Engineer: The target is methylated-DNA--protein-cysteine methyltransferase from Xanthomonadaceae.

Target sequence: MDSADEAKVWKVIRAIPAGTVLGYGEVGRLAGFPKRARWVAKLLASKTPAGLPWHRVLRSDGKIAFAEGSSGYERQLAALKKEGVEVRNGRVLKKRVVTEDEHLWGPPV

Starting nanobody, numbered sequentially along the chain: QLQLVESGGGLVQAGGSMRLSCAASRNIFGLLMGWHRQAPGKQRELVAKILGYATYYADSVKGRFTISRDNTKNTVYLQMNSLKVEDTAVYYCAARPFGRTEPYWGQGTQVTVSS

Analyst: All structures and binding effects here are predicted by computation, not measured in a laboratory.

Engineer: What does K49Y do in the binder's CDR2?

Analyst: Computed binding goes down. The lysine only grazes target E102 and W105, and the tyrosine variant has no reliable modelled placement. Losing a positive charge near the glutamate may matter.

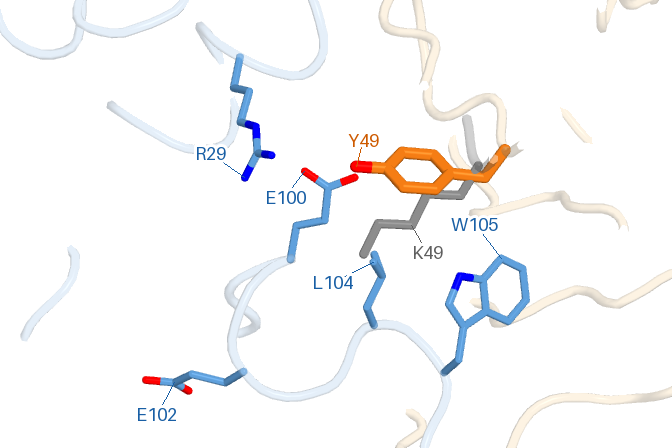
K49Y near target E102 and W105, with the old side chain gray, the new one orange and target residues blue. The close-ups each come from a single predicted structure, whose polar contacts are dashed; the text follows the consensus of the predictions, so the two can differ.

Engineer: And K49L at the same position?

Analyst: It is also predicted to be harmful, again without a dependable structure. Neither an aromatic nor an aliphatic side chain replaces lysine, which suggests that its charge or flexibility is useful.

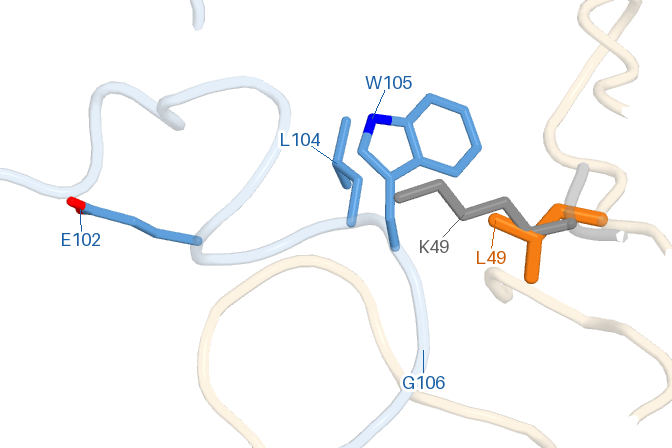
K49L beside target E102, L104 and W105.

Engineer: What about L32F+F98H, in CDR1 and CDR3?

Analyst: The pair lowers computed binding. In the starting design, still our reference, binder L32 rests against target W105, and binder F98 against target P17 and V98. The variant cannot be placed with confidence, and neither substitution can be blamed alone.

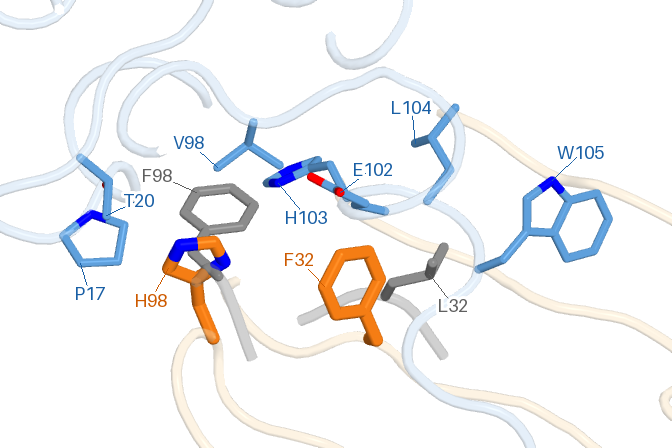
L32F+F98H with target P17, V98 and W105.

Engineer: How does L51I+P103L, in CDR2 and CDR3, compare?

Analyst: Computed binding is about the same, so the reference stays. Isoleucine keeps position 51's contact with target L30, while binder L103 loses the proline's contact with target W105. The binder shifts: its R96 trades packing against target L104 and W105 for a hydrogen bond to the target E102 backbone, and its F98 trades target V98 for A15. These changes may offset one another.

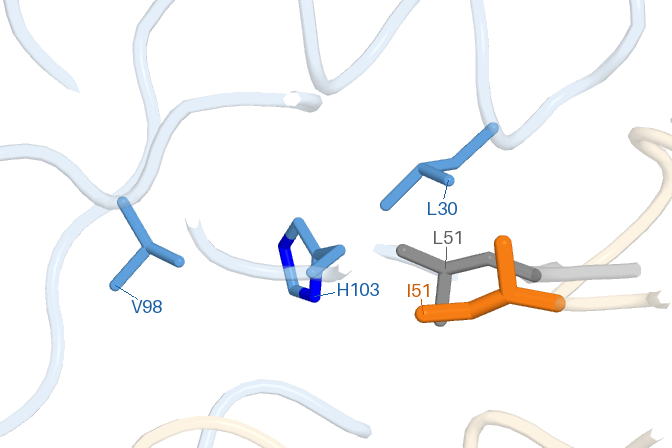
L51I with target L30, V98 and H103.

Engineer: What happens with P103D alone?

Analyst: Computed binding goes up sharply, and this variant becomes the reference. Like proline, aspartate lies against target W105, but it adds a hydrogen bond to it. Binder H36 and K49 gain hydrogen bonds to the backbones of target L104 and W105, respectively, and K49 forms a salt bridge with target E100, although binder R96 leaves target L104. A polar partner for the tryptophan plausibly helps settle this whole loop.

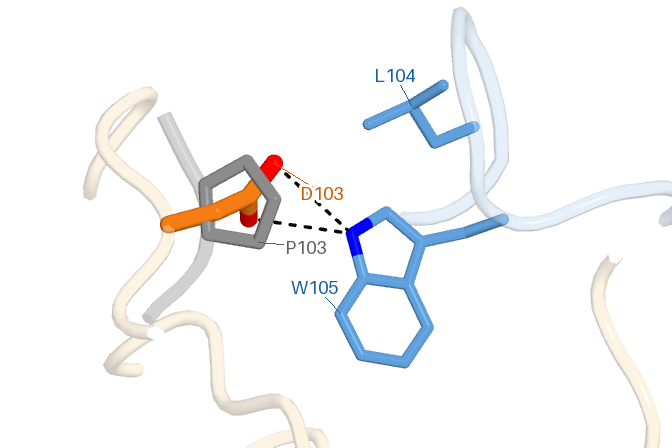
P103D beside target L104 and W105.

Engineer: What does G52L do in CDR2?

Analyst: It is predicted to be helpful and is carried forward. Glycine hardly reaches target L30, whereas leucine meets target V12, A15 and L30. Covering this nonpolar helical surface seems to outweigh binder F29 losing contact with target V12.

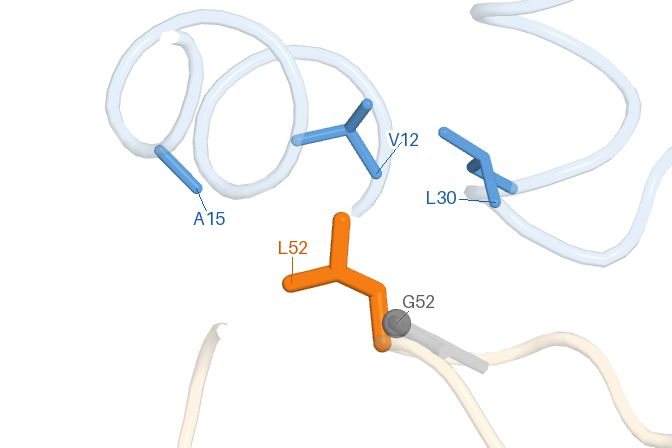
G52L with target V12, A15 and L30.

Engineer: And F98M in CDR3?

Analyst: The substitution is predicted to be harmless, with no clear gain, so it is not kept. In the current reference, phenylalanine touches target A15, I16, P17 and L22. Methionine retains I16 and P17, apparently enough hydrophobic contact.

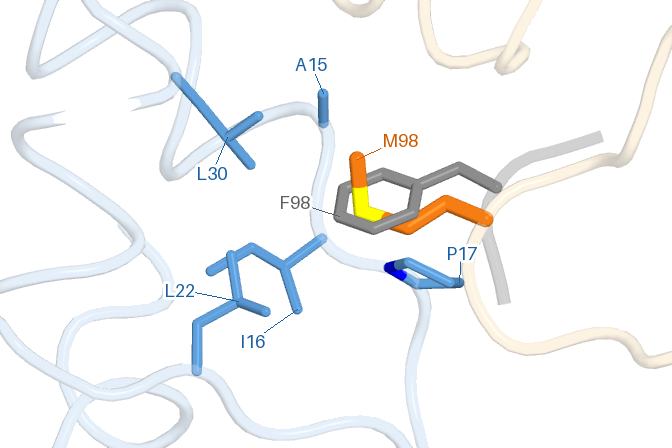
F98M with target A15, I16, P17 and L22.

Engineer: How about L32K+F98D?

Analyst: Computed binding falls steeply. Binder K32 still lies against target W105, but D98 gives up the phenylalanine's packing and merely brushes target P17. Binder L52 also loses target A15. Charges are probably costly on these nonpolar surfaces, though the two effects cannot be separated.

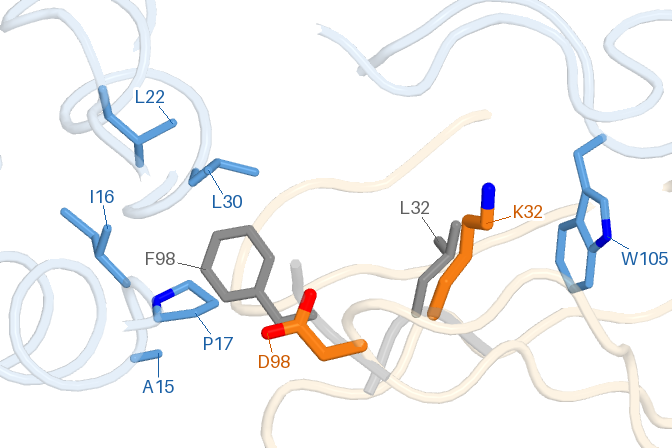
L32K+F98D with target I16, P17, L22 and W105.

Engineer: What is the effect of L51S?

Analyst: It is predicted to be very harmful. Leucine sits against target L30, and the serine variant has no trustworthy placement. Since isoleucine keeps that contact in a tolerated pair, the position likely needs nonpolar bulk.

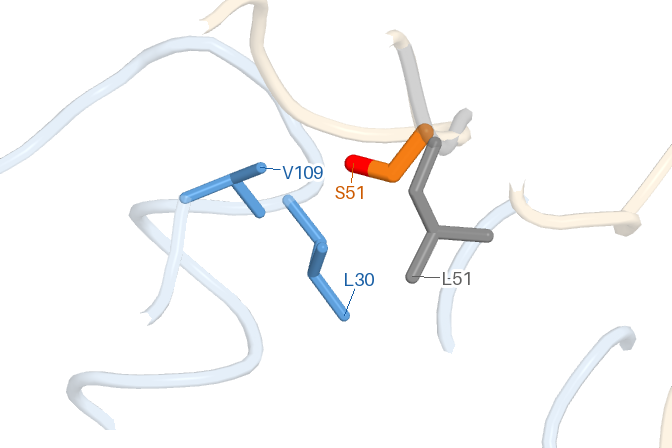
L51S laid onto the reference's pose, with target L30 and V109.

Engineer: What about A94F+R96K, both in CDR3?

Analyst: Together they bring computed binding down. Both original residues contact target W105, and neither replacement holds a steady target contact. The binder moves, so its L51 reaches that tryptophan while its framework residues H36 and L46 lose it, and H36 loses its hydrogen bond to target L104. Crowding by phenylalanine or loss of arginine's flat end could each contribute.

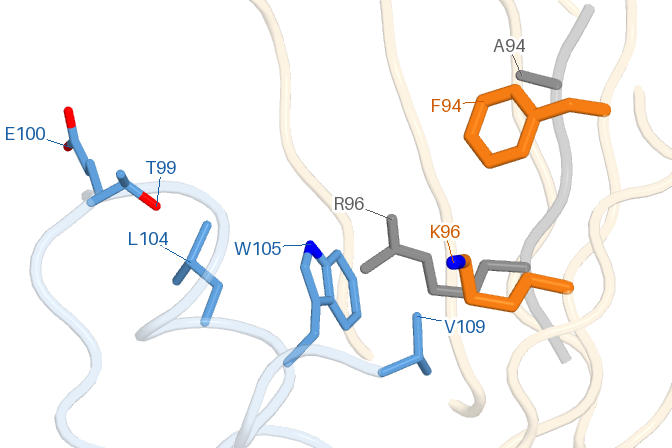
A94F+R96K near target L104 and W105.

Engineer: And G34S in CDR1?

Analyst: Computed binding drops. Glycine lies just within reach of target W105, and serine makes no lasting contact. The binder shifts, losing the hydrogen bond from its H36 to target L104, while its K49 loses a bond to the target P107 backbone and contact with target V109. There may be little room for a side chain here.

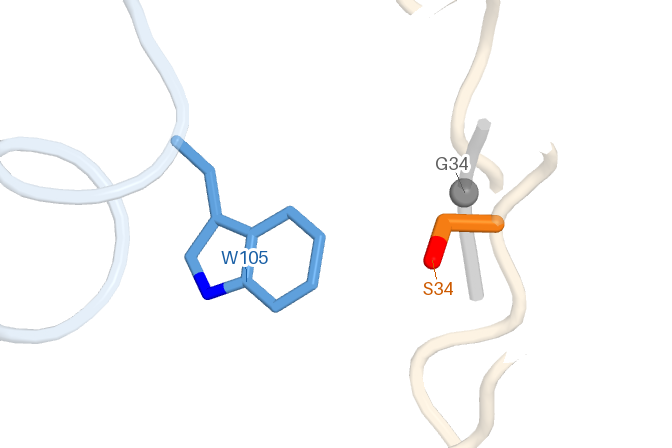
G34S beside target W105.

Engineer: How does Y56E fare in CDR2?

Analyst: Computed binding is essentially unchanged, and tyrosine stays. Its packing against target P107 gives way to a salt bridge between glutamate and target R29, while the binder's own W105 loses contact with target L104. This looks like an even trade.

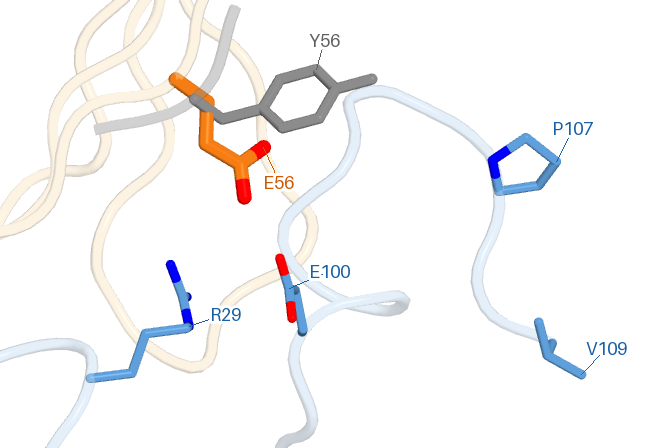
Y56E with target R29 and P107.

Engineer: What does M33D+D103Y do, across CDR1 and CDR3?

Analyst: The predicted effect is strongly harmful. Binder M33 has only marginal contact with target W105, whereas binder D103 both touches and hydrogen-bonds to it. With no reliable structure for the variant, the cause could be losing that aspartate, disturbing the nanobody's fold with a charge at 33, or both.

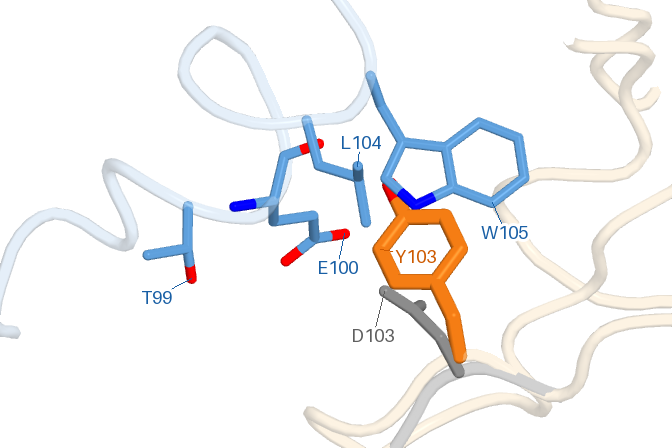
D103Y laid onto the reference's pose, near target L104 and W105.

Engineer: What about G34H+Y53W, in CDR1 and CDR2?

Analyst: Computed binding goes down a long way. Binder W53 keeps the tyrosine's contacts with target K8, K11, V12 and A31 and its backbone hydrogen bond to target L30, and adds packing there. Binder H34 reaches target P107, and the binder repositions, bringing its L51 to target W105 and its A54 to target R29. However, binder H36 and L46 lose target W105, and H36 loses its bond to target L104. The resemblance to G34S casts suspicion on histidine without clearing tryptophan.

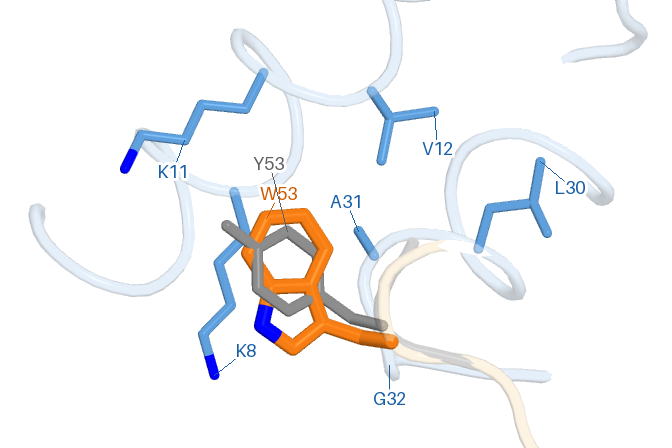
Y53W with target K8, K11, V12, L30 and A31.

Engineer: And R96L on its own?

Analyst: It is predicted to be harmful. Leucine touches target W105 as arginine does, but binder D103 no longer packs against that tryptophan. Arginine may help position the aspartate through their opposite charges.

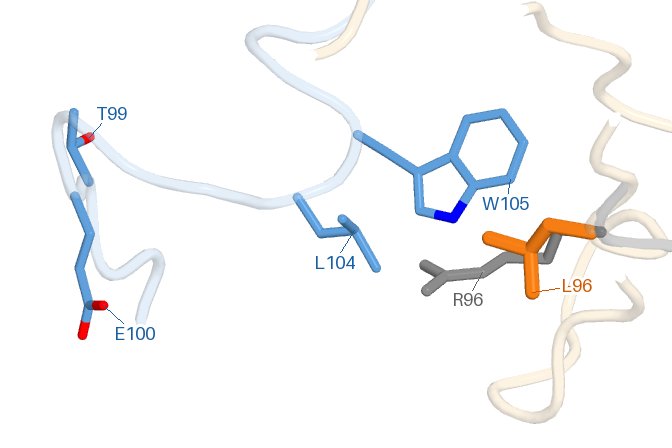
R96L near target E100, L104 and W105.

Engineer: What happens with D103E?

Analyst: Computed binding holds level, and aspartate remains in the reference. Glutamate preserves both the packing and the hydrogen bond with target W105, suggesting that the carboxylate matters more than side-chain length.

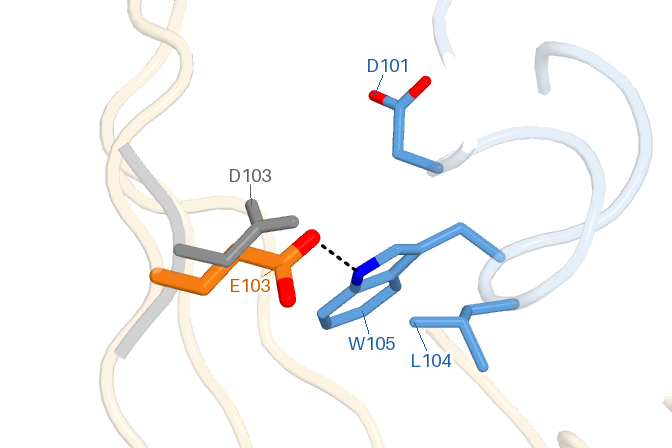
D103E with target D101, L104 and W105.

Engineer: How does A54V+F98M, in CDR2 and CDR3, compare?

Analyst: Computed binding goes up, and both substitutions are kept. Alanine touches target L30 and V109, valine only L30, and methionine holds target I16, P17 and L22 but not A15. Binder Y53 gains packing against target L30. Meanwhile, binder H36 loses its bond to target L104, binder K49 leaves target V109, and binder L52 leaves target A15. F98M alone is neutral, which points to valine or the combination, but the contacts do not clearly explain the gain.

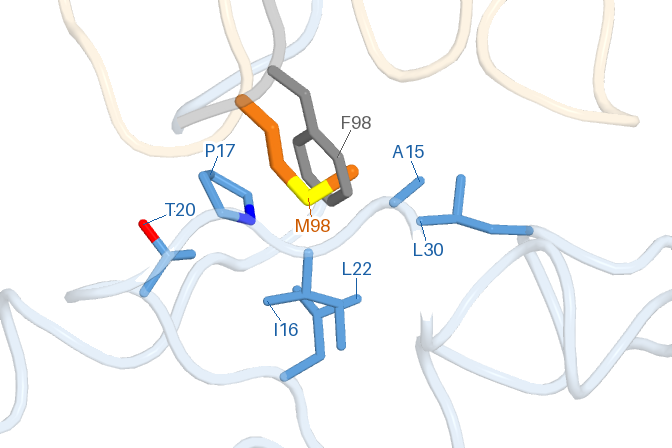
F98M with target I16, P17 and L22.

Engineer: Which design ranks best overall?

Analyst: The one carrying G52L+A54V+F98M+P103D. Its computed binding is far above the start's, and its interface is confidently predicted.

Its sequence is: QLQLVESGGGLVQAGGSMRLSCAASRNIFGLLMGWHRQAPGKQRELVAKILLYVTYYADSVKGRFTISRDNTKNTVYLQMNSLKVEDTAVYYCAARPMGRTEDYWGQGTQVTVSS

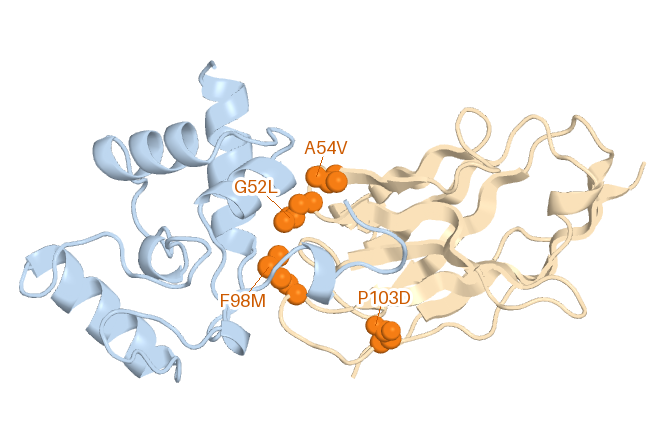
The whole final complex, with the target pale blue, the binder pale orange and side chains that differ from the start as orange spheres.

Engineer: What does this target want from a binder?

Analyst: The predictions favor enclosing target W105 with binder L32, H36, L46, K49, A94 and R96, plus aspartate or glutamate at 103 to hydrogen-bond with it. They also favor nonpolar cover around target V12 and L30, using binder leucine or isoleucine at 51, leucine at 52 and probably valine at 54, with Y53 supplying packing and a backbone hydrogen bond. Phenylalanine or methionine at binder position 98 suits target I16, P17 and L22.

On the binder, they argue against replacing K49 or R96 with hydrophobic residues, putting a small polar residue at 51, or adding a side chain at G34. Charges at 32, 33 and 98 and aromatic bulk at 94 or 103 also look unfavorable, though that evidence comes only from paired substitutions.